# Substitutions in a nanobody against a helix-turn-helix regulator

The target is a helix-turn-helix transcriptional regulator from Actinoalloteichus.

Target sequence: MTVSDSESWTIAEALNRLIDDYKERTGQPKLSIRALTRQMRSDGVTISHGTLQNLVNGSHGNPGRELQNSLARFFGVSPVYFDAPPTSLEVEVMGRFADLSPERQEAVLQLINDLHAEEHPPGETGDYRPR

Starting nanobody, numbered sequentially along the chain: QVQLQESGGGLEQPGGSLRLSCATSGVTSDINNLGWYRQAPGKQRELVATFIGRGNINYADFVEGRFTISRDNAKNTVYLQMNGLRPEDTAVYYCHALRLVDGFGLSINYWGQGTQVTVSS

This is the structural model for those sequences.
Amino acid sequence: MTVSDSESWTIAEALNRLIDDYKERTGQPKLSIRALTRQMRSDGVTISHGTLQNLVNGSHGNPGRELQNSLARFFGVSPVYFDAPPTSLEVEVMGRFADLSPERQEAVLQLINDLHAEEHPPGETGDYRPR
Amino acid sequence: QVQLQESGGGLEQPGGSLRLSCATSGVTSDINNLGWYRQAPGKQRELVATFIGRGNINYADFVEGRFTISRDNAKNTVYLQMNGLRPEDTAVYYCHALRLVDGFGLSINYWGQGTQVTVSS
């Protein structure tokens, strides 16, 4: 959708993007919702197959904040991910980062950490903590 | 930096066994996945087995219980025990690690050089 600048998305939209990314990064392109549910349960998420299927399909209910937090933790994202899609800048940065070699990805992260440390010395305002 | 080095590949007969080893260094708590992929000539690289997060091990369907992934934290080594080998298991086997970076879905994928497994018919 090319005109959606004001930013909210449904839980289903957010969750489907997270599931697609998960399938890719874990090498499971054909992972079923049932199998994903089992993996979530093994990692400590309290969810049924039926609940996950309904969330993914966009039918019935909004998950409570506690379930949203558990899903965010499972997928390695901030809980605010469900509140709004990434901005255009964030998407561009993610894409360019993904196109780099592992060595350059490491160098970019090191540079970010070095610059952040220079601007926020320990004990002044607290350390930056990625989620 | 994460570094991965495989060993243990070789030639086997159908029904035989091999144990692959992957020596790891630089593996930290932000490594989310650690395991094995394989690639046969002319095919895409595919998952064989991997540790995922804190509580999961995943095996590809074709493994059918024949392979077991394990790790020895004292030796910084992940293993793939391969039993009941078949000619279709012939491939280069790669050790793989995935580091999750920040909460934006960014990740870094690290690969070893690969070790050849050949199962003759």

Every structure and binding effect here is computed, and none is measured.

## Step 1: V101I

What is the net effect on binding when the starting design takes V101I? None is predicted. In the binder's CDR3, V101 rests against target L109, and isoleucine does the same. Either branched hydrophobic side chain seems to suit this leucine, with the extra carbon adding little. The starting design remains the current lead.

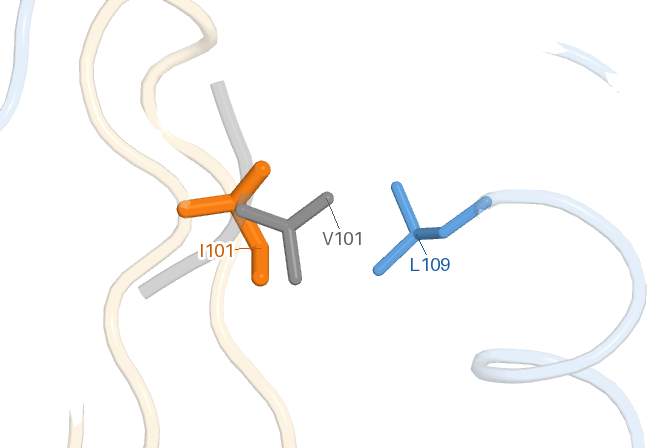
V101I beside target L109, with the old side chain in gray, the new one in orange and the target in blue. Here and below, any dashes link polar atoms that lie close in one sampled model; only those that persist from model to model count as bonds in the text.

## Step 2: I52F

Is I52F likely to hurt the interaction with the target? No, the predicted interaction stays about the same. I52 in CDR2 only grazes target Y22, Q28 and Q39. The larger phenylalanine settles against Q39, but binder N56 loses its own contact there, so the changes may cancel. I52 stays.

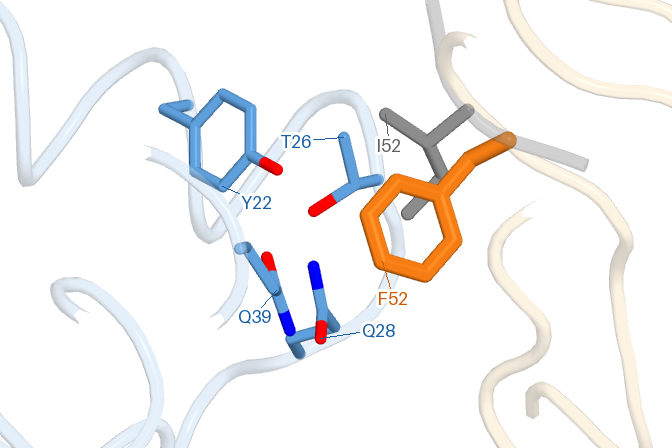
I52F with target Y22, T26, Q28 and Q39.

## Step 3: G55S

Suppose someone swaps in G55S. Is that an upgrade for binding? No, the prediction is more of a wash. Glycine and serine at this CDR2 position both just brush target S42, and the added hydroxyl finds no hydrogen-bond partner on the target. G55 stays.

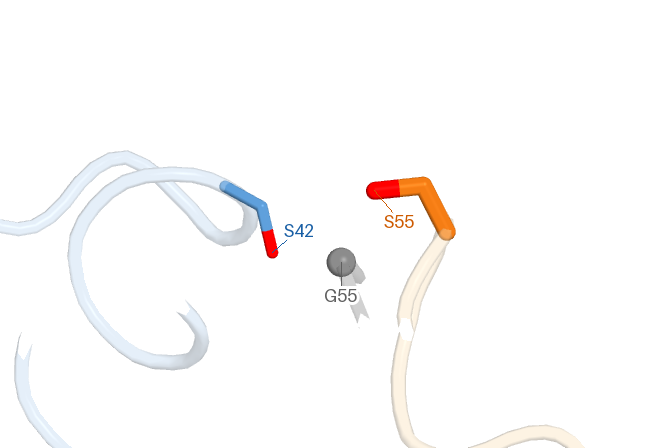
G55S near target S42, with the old binder laid onto the new pose.

## Step 4: I52L and Y110N

Is the pair I52L and Y110N beneficial, detrimental or neutral? It is predicted to be detrimental. Y110 in CDR3 lies against target P102 and E106 and hydrogen-bonds to E106, whereas the shorter asparagine scarcely reaches P102. In CDR2, L52 makes contact with target D43, while binder N56 leaves Q39 and binder R54 comes near the like-charged target R73.

Losing the tyrosine's ring and hydroxyl is a plausible cause, but the two substitutions cannot be separated. Neither is kept.

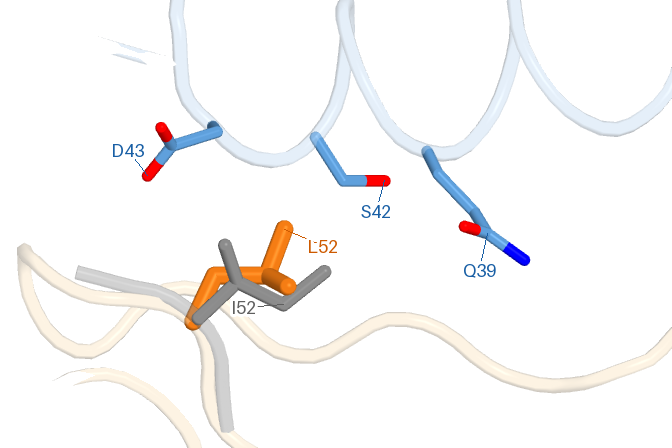
I52L with target Q39, S42 and D43, with the old binder laid onto the new pose.

## Step 5: N58Q

Does binding rise after N58Q? No, predicted binding stays flat. N58 in CDR2 touches target Q28 and hydrogen-bonds to it, while the longer glutamine keeps only a glancing contact. That bond appears to be worth little, perhaps because water can replace it. N58 stays.

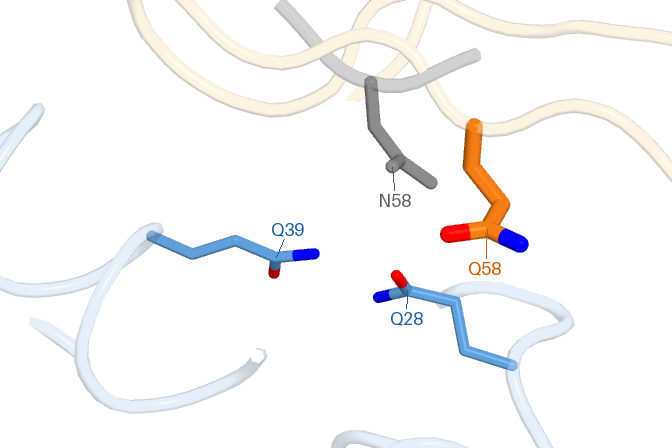
N58Q with target Q28 and Q39.

## Step 6: N109H

Is the N109H variant a poorer binder than the current lead? No, it is modelled as roughly equivalent. Binder N109 in CDR3 skims target P102, and histidine skims both P102 and R25. Neither engages firmly, which suggests a position at the edge of the interface. The substitution is dropped.

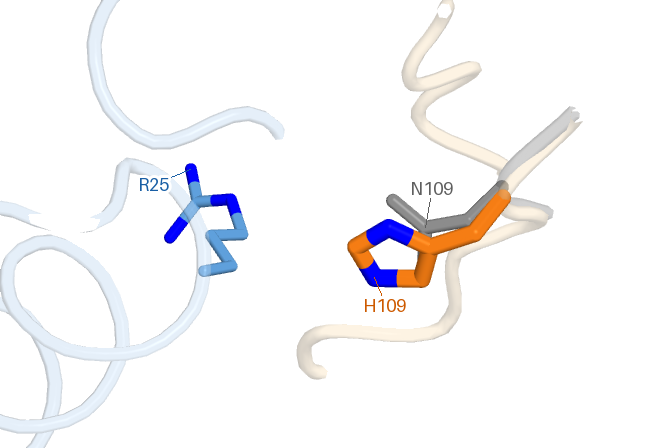
N109H near target R25.

## Step 7: D102G

What net effect does D102G have on binding? Essentially none is expected. Binder D102 in CDR3 has only a faint contact with target G76, as does glycine, so the acid seems dispensable. In CDR2, N56 gains a hydrogen bond to target S42 as R54 loses its backbone bond to D43, possibly an even trade. D102 stays.

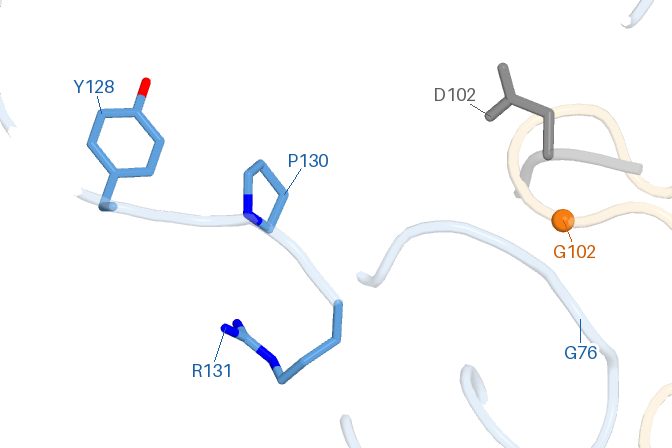
D102G with target G76, Y128, P130 and R131.

## Step 8: N32I and G53L

Are N32I and G53L together likely to harm the interaction? No, they are predicted to help. Position 32 in CDR1 has no lasting target contact with either residue. In CDR2, G53 hardly meets target D43, but leucine reaches Q39, D43 and F74. Binder L100 also comes against target G76, and N56 bonds to S42, while R54 gives up its backbone bond to D43.

Leucine plausibly fills space beside the F74 ring, though an indirect effect of I32 cannot be excluded. Both substitutions enter the current lead.

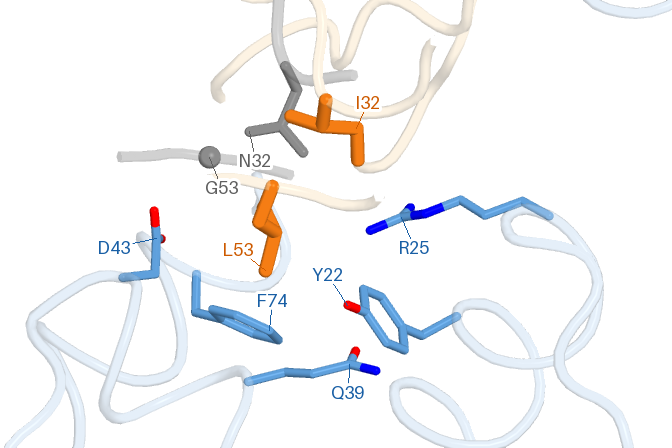
G53L and N32I with target Y22, R25, Q39, D43 and F74.

## Step 9: I32N and N33E

Suppose I32N and N33E go in together. Is that an upgrade? No, it is a large predicted downgrade. Position 32, restored to asparagine, still has no stable contact. Its CDR1 neighbor N33 sits against target T26, whereas glutamate forms a salt bridge with R25. The pose shifts, and although some new contacts form, binder Q1, I52 and L53 lose theirs with target E106, Q28 and Q39, respectively.

The salt bridge may come at the cost of the wider fit, but the reversal at 32 could also matter. Both are discarded.

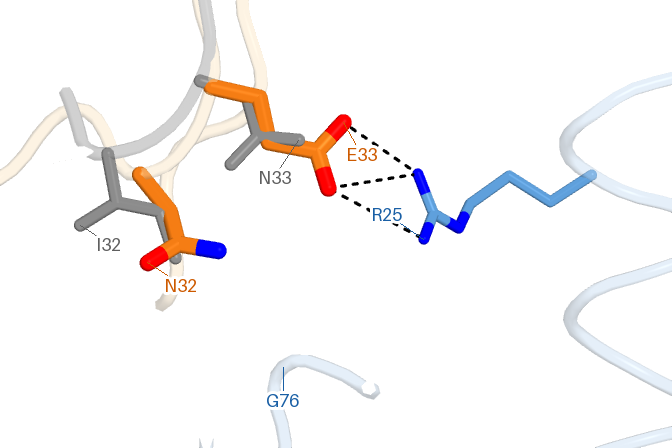
N33E and I32N with target R25 and G76, with the old binder laid onto the new pose.

## Step 10: N33E and G55N

Which word fits N33E with G55N: beneficial, detrimental or neutral? Detrimental, and strongly so in the prediction. In the current lead, binder N33 touches target T26, and G55 makes no consistent contact. The variant has no reliable pose, so its contacts cannot explain the result.

N33E now appears in two large losses, hinting that a longer, charged side chain fits poorly beside T26, though it always comes with another substitution. The current lead stands.

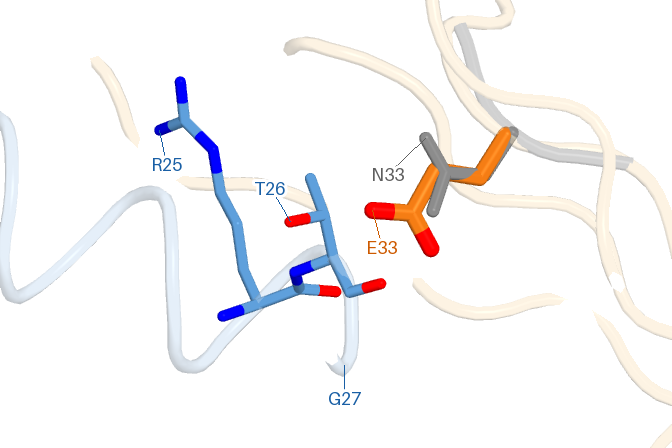
N33E with target R25, T26 and G27, with the variant laid onto the earlier design's pose.

## Step 11: I57T

Does binding rise after I57T? Yes, predicted binding rises. Neither isoleucine nor threonine at this CDR2 position holds a contact with the target, but the loop's other contacts change. Binder R54 now lies against target F74, hydrogen-bonds to that residue's backbone, and uses its own backbone to bond to S42. L53 releases Q39, D43 and F74.

The smaller, polar threonine may let the loop present R54, whose long, charged side chain suits a patch with both an aromatic ring and acidic D43. I57T joins the current lead.

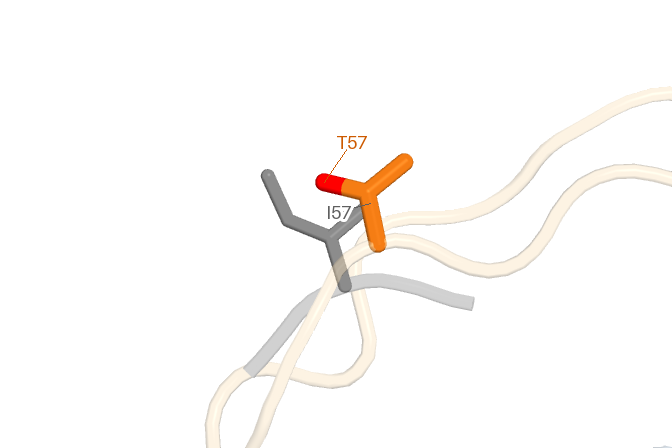
I57T, with no target residue close enough to be drawn.

## Step 12: L100P and L106N

Is the variant with L100P and L106N a poorer binder than the current lead? Yes, it is predicted to be far poorer. In CDR3, L100 covers target F75 and G76, and L106 nestles against M94 and F97. No trustworthy pose emerges for the variant.

Proline could distort the loop, and polar asparagine is a poor match for a hydrophobic patch, but either explanation is inference. Both leucines stay.

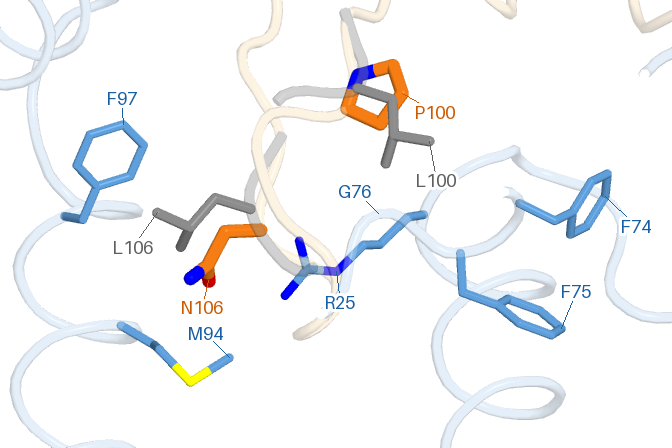
L106N and L100P with target R25, F74, F75, G76, M94 and F97, with the variant laid onto the earlier design's pose.

## Step 13: L106F and Y110I

What is the net effect of altering the current lead with L106F and Y110I? A large loss in predicted binding. Phenylalanine keeps the leucine's contacts with target M94 and F97, but I110 loses the tyrosine's hold on P102 and E106, hydrogen bond included. Binder R54 also lets go of S42 and F74, as L53 returns to D43 and F74.

Together with step 4, this suggests that Y110 matters, although the bulk of F106 may share the blame. Neither substitution is kept.

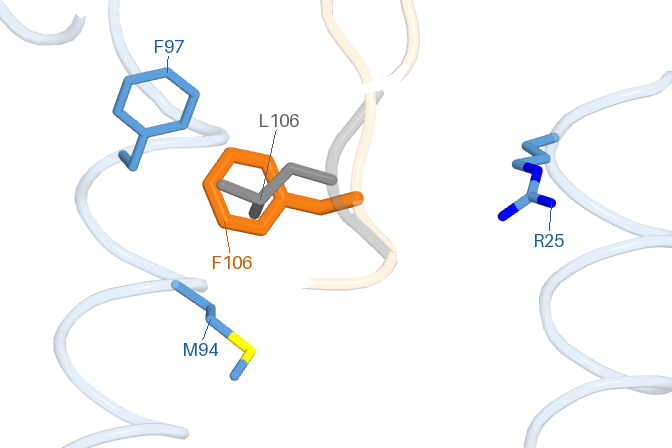
L106F with target R25, M94 and F97.

## Step 14: L106I

Is L106I likely to hurt the interaction? Yes, it is expected to. Binder L106 reaches both target M94 and F97, while isoleucine touches only F97. The backbone of neighboring G105 also loses its hydrogen bond to target R25.

The two side chains are isomers, so shape is the likely issue: branching closer to the backbone may cost reach and disturb the loop. L106 stays.

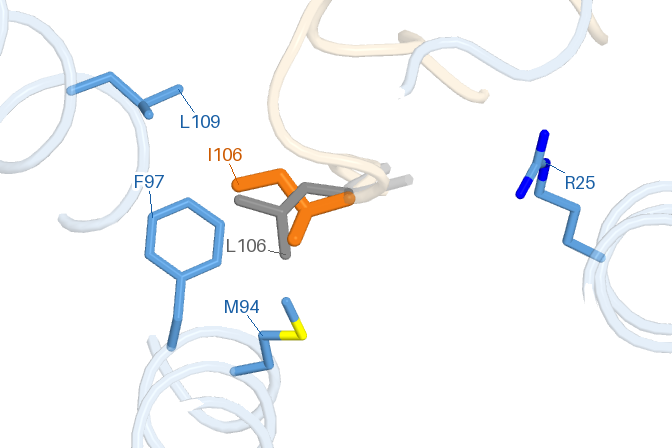
L106I with target R25, M94, F97 and L109.

## Step 15: R54Y and L100Y

Suppose someone swaps in R54Y and L100Y. Is that an upgrade? No, the modelled result is a large downgrade. Binder R54 touches target Q39 and F74, forms a salt bridge with D43, and makes hydrogen bonds with S42 and F74. Tyrosine touches S42 and D43 and hydrogen-bonds to D43, but lacks the charge and the links to F74. Y100 keeps target G76 but loses F75. Binder L98 and G105 also part from target T26 and R25.

Rigid rings may fit these sites less well than the side chains they replace, though the share of each is unknown. Both are discarded.

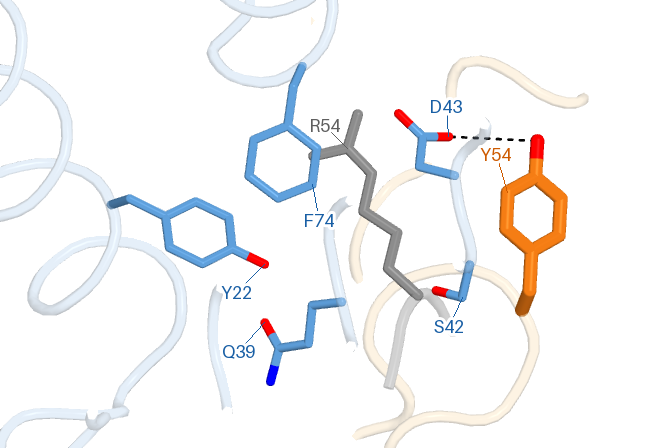
R54Y with target Y22, Q39, S42, D43 and F74.

## What this target wants from a binder

The best design comes from step 11 and carries N32I, G53L and I57T. It is predicted to bind far better than the start, with moderate confidence in the interface.

Final sequence: QVQLQESGGGLEQPGGSLRLSCATSGVTSDIINLGWYRQAPGKQRELVATFILRGNTNYADFVEGRFTISRDNAKNTVYLQMNGLRPEDTAVYYCHALRLVDGFGLSINYWGQGTQVTVSS

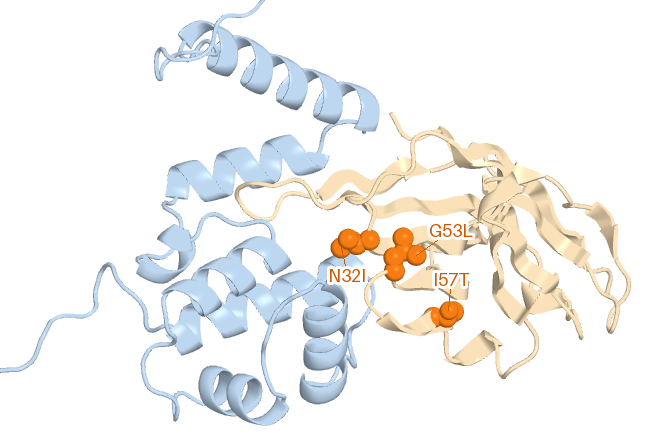
The final complex, with the target in pale blue, the binder in pale orange and the side chains that differ from the start as orange spheres.

In CDR3, the predictions favor hydrophobic side chains of the right shape: leucine at 106 against target M94 and F97, leucine at 100 against F75 and G76, and valine or isoleucine at 101 against L109. They also favor tyrosine at 110 for P102 and E106. Binder I108, never varied, contacts target F97, P102 and Q105, while the backbones of G103 and G105 bond to target G76.

In CDR2, they favor arginine at 54, linking target D43, S42 and F74, with threonine at 57 apparently helping indirectly. I32 and L53 are supported only as a pair, and neither holds a steady contact in the final model. In CDR1, small, neutral N33 suits target T26.

The predictions argue against isoleucine at 106. On the weaker evidence of paired substitutions, they also advise against glutamate at 33, tyrosine at 54, proline or tyrosine at 100, asparagine or phenylalanine at 106, and giving up Y110.